The binder covers a loop-rich surface of a GNAT family acetyltransferase from Amedibacillus dolichus, where an acidic loop lies beside the nonpolar side chains of a helix and the C-terminal tail. It is a nanobody (VHH) of 121 residues, and numbering runs sequentially along each chain, without an antibody numbering scheme. None of these designs has been made or assayed, so every structure and binding effect is a prediction.

Target sequence: MKTNQSQKWGFSMKELTLEEFDAMFQIMQESFPITEMRTYKEQKRLFEREDYHVYGFYEQNQLIGFLAIYEEKNFTFIEHFALTSAVRGKGYGSRILQQFISTLKKPSIFEVEYPTTEIARRRIRLYQRLGAKLFDEIDYAMPPLHQEHEPLPLYLMTFNKQLQEVDVVDMIPDIYKYVYRVEFTWKGNK

Starting nanobody: QVQLVETGGGLVQPGGSLRLSCTASGFLIGYARMNWVRQAPGKGLEWLSSISGIIGIITYADSVKGRFTISRDNAKNTLYLQMNSLQPDDTAVYFCARDTSSSILGDFRYWGQGTQVTVSS

The predicted pose of the binder on its target:
């Protein structure tokens, strides 16, 4: 008899189309620093990629957030997750992520900022409460989005508790090649 | 099982050179921040040099800058320390170590057993 109670808190999820891009991009601009974003044109062009998927979340036909991923052969890379300010702090984030995690068919992988700010620490704790595993012994960096920028040191996390360090490091060249479309090379290797 | 094994230590005269090696198993050094650390007789641990993972940023302690060179061969999973212009106060047990990318110096998760370097006439 509890099925009707869960429907009261229902949001709907559907894949966004290019027609909804401006609404998604506005939420993105409110949610992420410029260093973690592409330009309007670059972000819009990602919708041409067959591996790039954005899921919109709706309450009463209003877009309240989105989740952007890359579906690759051996993993799902989660790039962006954001909610509008109107629904933040009301438990929507945890419920949306938990529903999305239940649909995963491949190991997930995603980047997080180092826990040097309270916001970054709170995000890691949230993901860990949802079952995520942190790889703070891997010295990972996101490739620069523009040639003038430096690589950005980040941690990797997964919602797949079975992954070990060796599994995650094996994904890194494919993250570079297929998500960021750049060549993976070690610097300073002899 | 994570393992680090240092080799290449020995006895050398002042002004001489040695190359230390550290072979890792159980992880890939190209994705780790790797360090050389030494402990002289009766003294605490002294950090010498680091190389970061993917980016390959190299740093040195002032005491060895210009004389020691850290390098790695990721295909052999091996870290190196080339030590030149050795002096008696370089006499120590030398260790390679891995830490987390955010750890403070001296919080190394994995250590080798060390290799002895003795600089003496």
């Amino acid at each position: 008899m509890k099925t009707n109670q869960s429907q009261k808190w229902g949001f709907s999820m559907k894949e966004l189309t290019l027609e909804e891009f401006d609404a998604m991009f506005q939420i993105m601009q409110e949610s992420f620093p410029i260093t973690e974003m592409r330009t309007y044109k670059e972000q819009k062009r990602l919708f041409e990629r067959e591996d790039y998927h954005v899921y919109g979340f709706y309450e009463q036909n209003q877009l309240i957030g989105f989740l952007a991923i890359y579906e690759e052969k051996n993993f799902t890379f989660i790039e962006h997750f954001a909610l509008t300010s109107a629904v933040r702090g009301k438990g929507y984030g945890s419920r949306i992520l938990q529903q999305f995690i239940s649909t995963l068919k491949k190991p997930s992988i995603f980047e997080v900022e180092y826990p040097t700010t309270e916001i970054a620490r709170r995000r890691i704790r949230l993901y860990q409460r949802l079952g995520a595993k942190l790889f703070d012994e891997i010295d990972y960096a996101m490739p620069p989005l523009h040639q003038e920028h430096e690589p950005l040191p980040l941690y990797l996390m997964t919602f797949n508790k079975q992954l070990q360090e060796v599994d995650v490091v094996d994904m890194i060249p494919d993250i570079y090649k297929y998500v960021y479309r750049v060549e993976f090379t070690w610097k300073g290797n002899k | 099982q994570v393992q680090l094994v240092e080799t290449g230590g020995g006895l050398v005269q002042p002004g001489g050179s040695l190359r230390l090696s550290c072979t890792a198993s159980g992880f890939l050094i190209g994705y780790a921040r790797m360090n050389w650390v030494r402990q002289a007789p009766g003294k605490g641990l002294e950090w010498l040099s680091s190389i970061s993972g993917i980016i390959g940023i190299i740093t040195y302690a002032d005491s060895v800058k210009g004389r020691f060179t850290i390098s790695r061969d990721n295909a052999k999973n091996t870290l190196y320390l080339q030590m030149n212009s050795l002096q008696p106060d370089d006499t120590a047990v030398y260790f390679c170590a891995r830490d987390t990318s955010s750890s403070i110096l001296g919080d190394f998760r994995y250590w080798g057993q060390g290799t002895q370097v003795t600089v003496s006439s």

At the start, binder Y31 in CDR1 and I54 in CDR2 lie against target I172 and F184, while binder R98 and R109 in CDR3 pair with target E165 and E137, respectively. The framework meets the target's tail. Each round makes substitutions in the running best, which is initially this design.

## Round 1: I55L

With I55L in CDR2, predicted affinity increases, and the variant becomes the running best. Isoleucine and leucine both rest against target A141 and P151, so the contacts do not explain the gain. Leucine branches farther from the backbone and may fit this small nonpolar patch more comfortably.

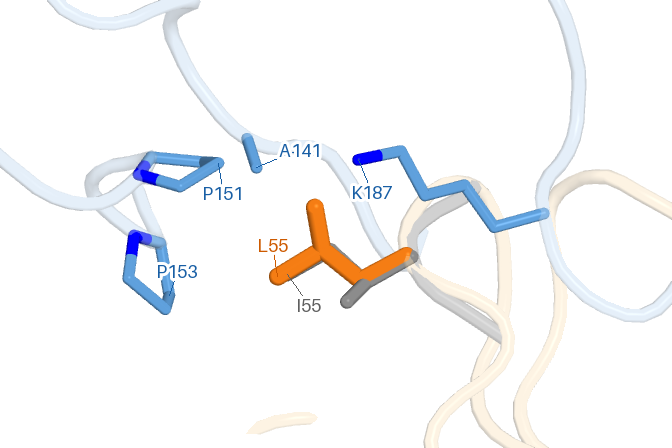
I55L beside target A141, P151 and P153, with the old side chain in gray, the new one in orange and the target's residues in blue. Only one of the repeated predictions is pictured each time, with dashes for its possible hydrogen bonds; the text follows the consensus of the predictions, so the two can differ.

## Round 2: D99S, T100R, S101A

The CDR3 substitutions D99S, T100R and S101A are together favored by the calculation and carried forward. Binder T100 only grazes target D136 and E137, whereas R100 lies against D136 and forms a salt bridge with it. Binder S101 hydrogen-bonds to target Y155; A101 instead rests on Y155 and D139 and takes over a backbone hydrogen bond to target D136 from binder S102. That serine also leaves target D139 and moves its hydrogen bond from target Y114 to Y155, while leaning on Y114.

Binder position 99 has no lasting contact before or after, though removing a negative charge near an acidic loop could help. The gain cannot be assigned to any one substitution.

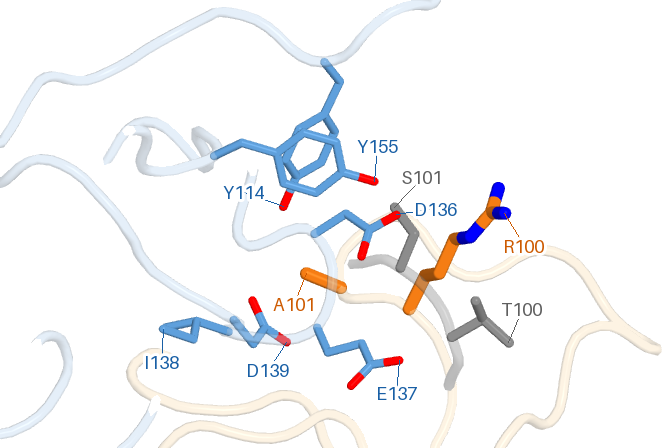
S101A and T100R near target D136, D139 and Y155, with the old binder laid onto the new pose.

## Round 3: Y31T

Y31T in CDR1 sends computed binding sharply down, and the running best is unchanged. The tyrosine ring lies among target V169, I172, F184 and W186. Threonine keeps the backbone hydrogen bond to target D139 but no longer reaches I172 or F184. Binder G30, I54 and R72 also lose backbone hydrogen bonds to the target's tail, although binder N74 gains a bond there. The ring probably both fills a hydrophobic pocket and helps hold the tail in place.

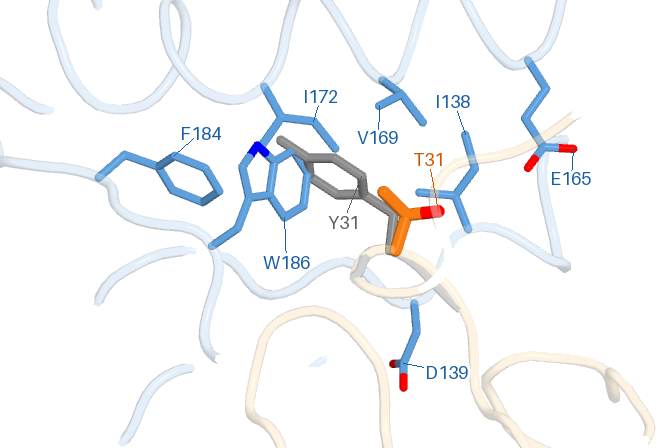
Y31T among target V169, I172, F184 and W186.

## Round 4: A32H, R98F, R109K

Combining A32H in CDR1 with R98F and R109K in CDR3 gives what is expected to be a weaker binder, and it is set aside. Binder R98 forms a salt bridge with target E165 and a hydrogen bond to the backbone of target E137, while phenylalanine finds no stable partner. Binder H32 picks up hydrogen bonds to those same residues, which may partly compensate. Binder K109 keeps the salt bridge to target E137 but loses the one to D136. Poorer charge pairing is a plausible cause of the decline.

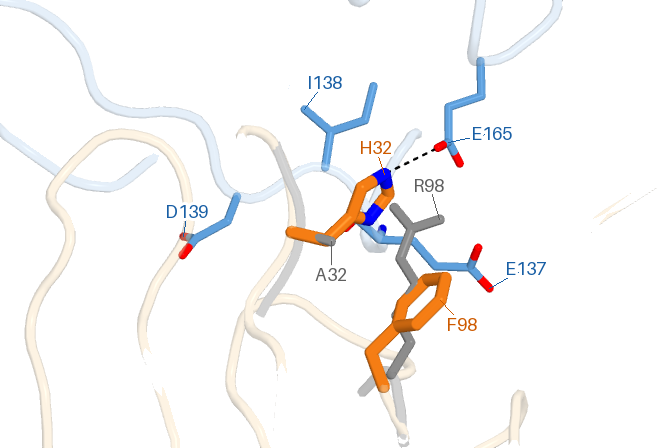
A32H and R98F near target E137 and E165.

## Round 5: R98K, A101R

R98K and A101R, both in CDR3, are strongly disfavored as a pair and are not kept. Binder K98 forms salt bridges with target E137 and E165 but lacks arginine's hydrogen bond to the E137 backbone. Binder R101 gives up alanine's backbone bond to target D136 and its close fit against D139 and Y155, and neighboring S102 loses its hold on target Y114 and Y155. Extra positive charge appears to be no replacement for a closely seated loop.

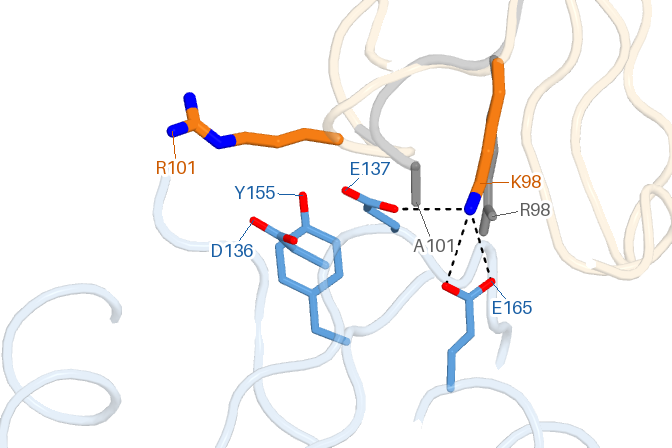
A101R and R98K with target D136, E137, Y155 and E165, the old binder superimposed on the new pose.

## Round 6: R98H

When R98H is made alone, predicted affinity decreases steeply, so arginine stays. Histidine still touches target E137, but the hydrogen bond to that backbone and the salt bridge to target E165 are gone, and binder A101 slips off target Y155. Being shorter and mostly uncharged, histidine presumably cannot link the acidic loop to the helix as arginine does.

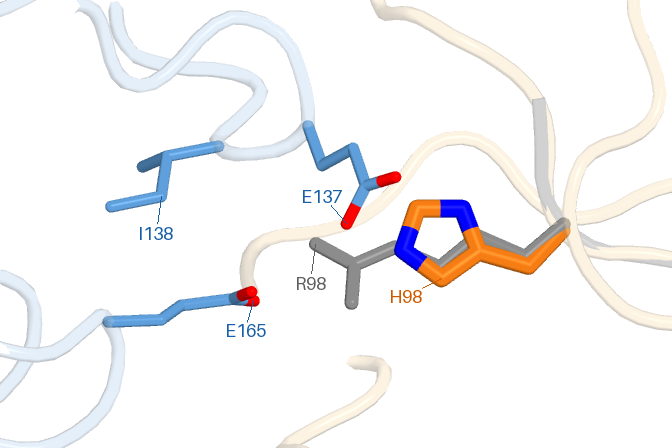
R98H beside target E137, I138 and E165.

## Round 7: Y31I

Y31I leaves the nanobody far less likely to bind, by the model, and tyrosine is retained. Isoleucine contacts target I138, V169 and W186 but, like threonine, misses I172 and F184. Binder G30 and I54 again lose their backbone hydrogen bonds to the tail. Since a polar and a nonpolar replacement fare similarly, the reach and flat shape of the ring seem to matter more than hydrophobicity alone.

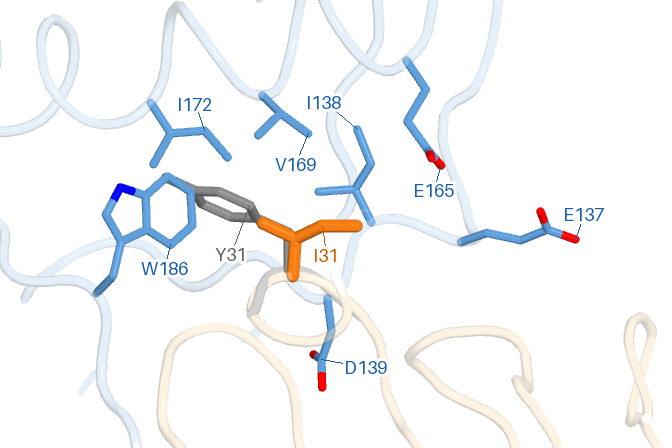
Y31I with target I138, V169, I172 and W186.

## Round 8: Y31T, A32L, R100K

With Y31T and A32L in CDR1 and R100K in CDR3, computed binding goes down by a wide margin, and the running best stands. The variant cannot be placed reliably on the target, so its contacts are unknown. Y31T is already costly alone. Any further cost from enlarging binder A32 beside target E137 and D139, or from changing the arginine paired with target D136, cannot be separated out.

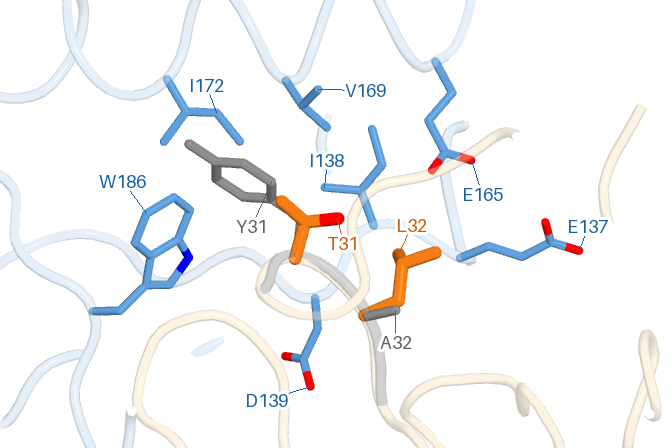
Y31T and A32L near target E137, D139, V169 and W186, with the variant laid onto the earlier design's pose.

## Round 9: S52G, I54N

The CDR2 pair S52G and I54N is disfavored by the calculation and dropped. Binder position 52 only brushes target D139 either way. Binder I54 nestles against target Y140, I172 and F184. Asparagine keeps Y140 and adds hydrogen bonds to target Y176 and the A141 backbone, but loses I172, F184 and the backbone bond to target K187. The polar gains apparently do not repay the lost nonpolar contact, although the glycine may also loosen the loop.

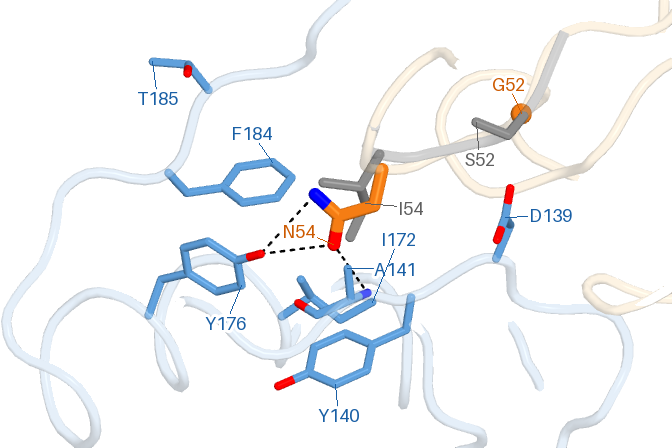
I54N and S52G near target D139, Y140, A141, I172, Y176 and F184.

## Round 10: A101S

A101S restores the starting residue at this CDR3 position, and predicted affinity decreases. Serine keeps the backbone bond to target D136 and adds hydrogen bonds to the backbone of target I138 and D139, but loses contact with target Y155. A hydroxyl must shed water to enter an interface, and the new bonds may not cover that cost. Alanine stays, and this isolated comparison suggests that it contributes to the gain in round 2.

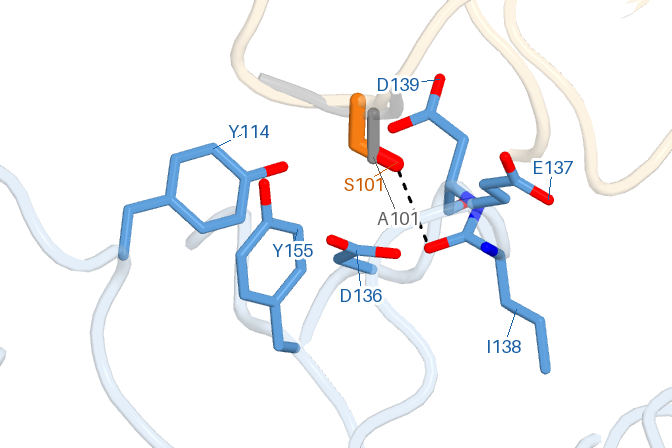
A101S beside target D136, I138, D139 and Y155.

## Round 11: G30L, S102R

A variant carrying G30L in CDR1 and S102R in CDR3 is expected to bind more weakly, and is not adopted. Binder L30 leans on target W186 in place of glycine's backbone hydrogen bond, while binder Y31 loses contact with target F184 and W186. Binder R102 spreads over target Y114, T116 and Y155 but lacks serine's hydrogen bond to Y155. Binder I54 also loses its backbone bond to target D139. One reading is that leucine crowds the tyrosine's pocket, though either substitution could be responsible.

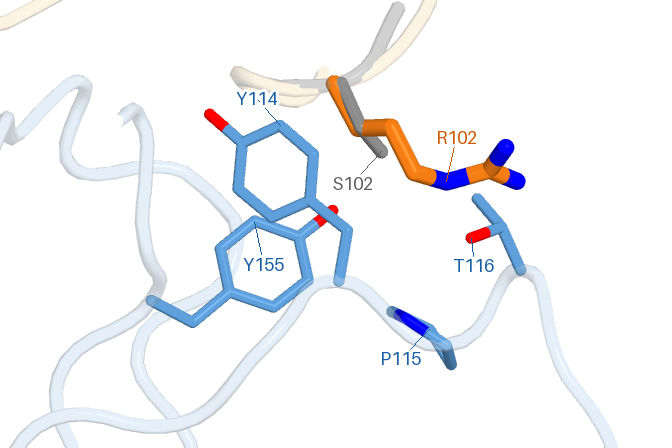
S102R alongside target Y114, T116 and Y155.

## Round 12: A101R, S102Y, R109K

After A101R, S102Y and R109K in CDR3, computed binding goes down, leaving the running best as it is. Binder R101 again loses alanine's backbone bond to target D136, and binder Y102 keeps none of serine's contacts with target Y114 and Y155. Binder K109 pairs with target E137 but not D136, while binder R100 gains a salt bridge to E137. The pattern suggests that this stretch of the loop sits best with small side chains.

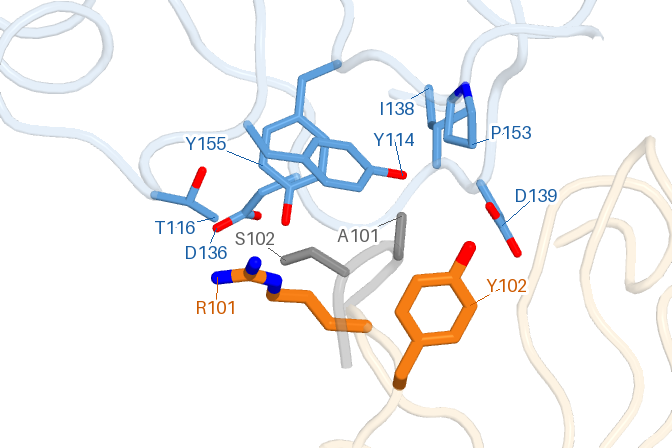
A101R and S102Y near target Y114, D136, D139 and Y155.

## Round 13: I54L, A101S

I54L in CDR2 together with A101S in CDR3 makes binding less likely in the model, and neither is kept. Binder L54 retains target Y140 and F184 and trades I172 for Y176 and W186, but backbone hydrogen bonds from binder positions 30 and 54 to the tail disappear. Binder S101 adds hydrogen bonds to target I138 and D139, this time staying against Y155. Because A101S is disfavored alone, the effect of leucine remains unresolved.

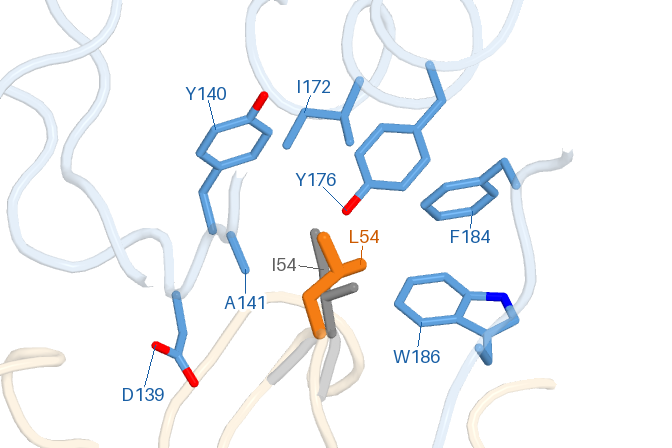
I54L among target Y140, I172, Y176, F184 and W186.

## Round 14: A32K, G53N, R100Y

A32K, G53N and R100Y, one in each CDR, bring a large decrease in predicted affinity and are discarded. No dependable binding geometry emerges, so only the old contacts offer clues. Binder A32 and G53 sit close to target D139, where larger side chains may not fit, and tyrosine cannot reproduce the salt bridge from binder R100 to target D136.

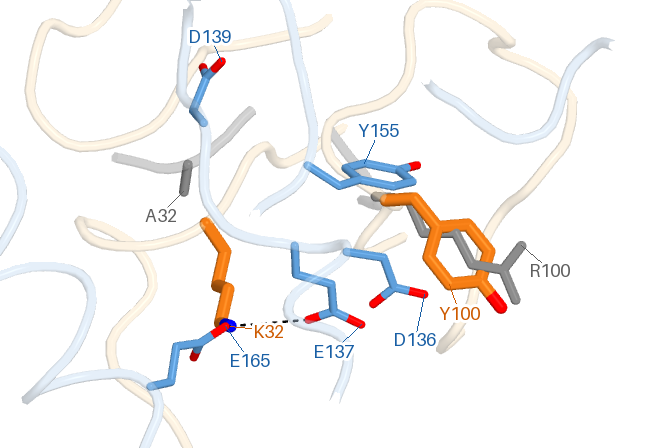
R100Y and A32K with target D136, E137, D139 and E165.

## Round 15: R98E

The charge reversal R98E in CDR3 is heavily disfavored by the calculation, and arginine remains. The model finds no trustworthy placement for this variant. In the earlier arrangement, glutamate would face target E137 and E165, so repulsion probably adds to the loss of arginine's bonds.

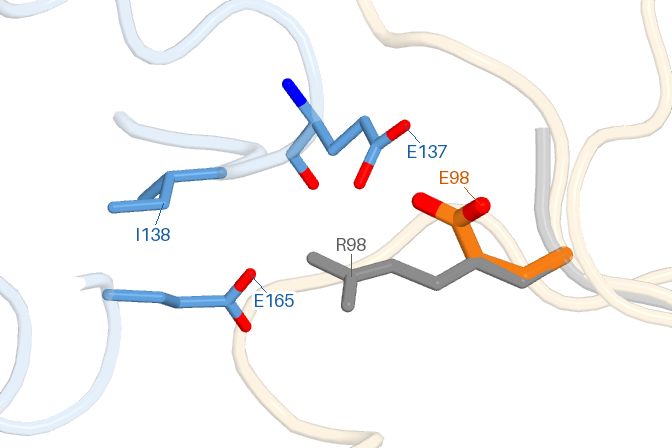
R98E near target E137 and E165, with the variant overlaid on the earlier design's pose.

## Round 16: I51L, L105G

With I51L in CDR2 and L105G in CDR3, computed binding goes up, and the variant becomes the running best. Binder I51 only skims target G188, and neither L105 nor the new residues hold a persistent contact. Elsewhere, binder Y110 now lies against target E137 and hydrogen-bonds to it, while binder R100 loses its salt bridge to target D136 and binder A101 leaves target Y155. The benefit may come indirectly through loop shape, but the contacts do not show which substitution provides it.

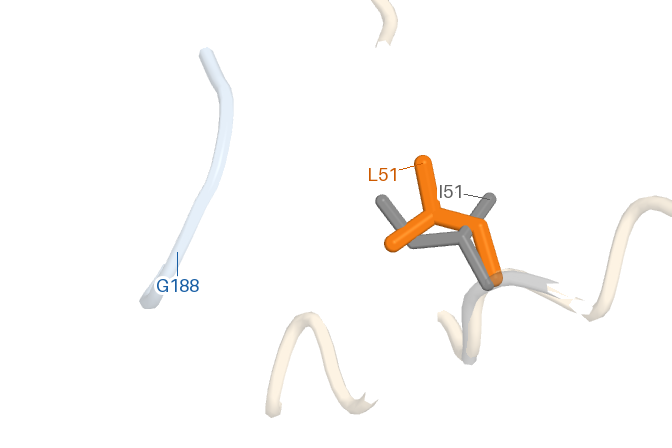
I51L near target G188.

## What the predictions favor

The round 16 design is the best overall and is expected to be a much stronger binder than the start. It carries I51L, I55L, D99S, T100R, S101A and L105G.

Final nanobody: QVQLVETGGGLVQPGGSLRLSCTASGFLIGYARMNWVRQAPGKGLEWLSSLSGILGIITYADSVKGRFTISRDNAKNTLYLQMNSLQPDDTAVYFCARSRASSIGGDFRYWGQGTQVTVSS

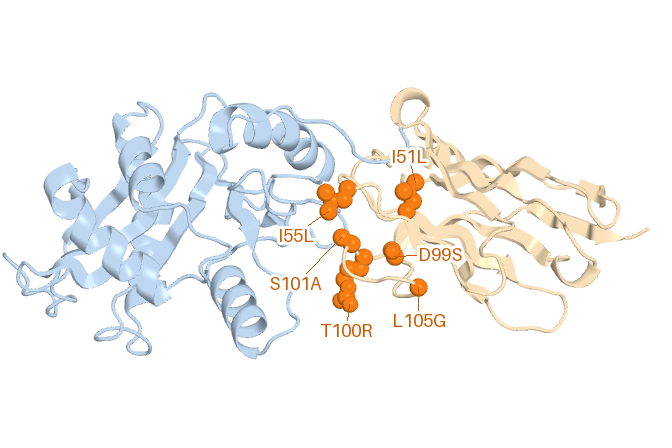
The final complex, with the target in pale blue, the binder in pale orange and the side chains that differ from the start as orange spheres.

The clearest predicted requirements are binder Y31 and R98. Position 31 calls for a large aromatic side chain spanning target V169, I172, F184 and W186. Position 98 calls for arginine, which reaches both target E165 and the E137 backbone. In CDR2, the predictions favor nonpolar side chains: isoleucine at 54 against target Y140, I172 and F184, although its replacements appear only in combinations, and leucine at 55 against target A141, P151 and P153.

Along the acidic loop, the favored binder has arginines at 100 and 109, with a small alanine at 101 and serine at 102 that appear to let the backbones approach closely. The calculations argue most firmly against shrinking binder Y31 or replacing R98 with a short or acidic residue. They also disfavor serine at 101 and, on the less direct evidence of combined substitutions, a polar residue at 54 or added bulk at binder positions 30, 32, 53, 101 and 102.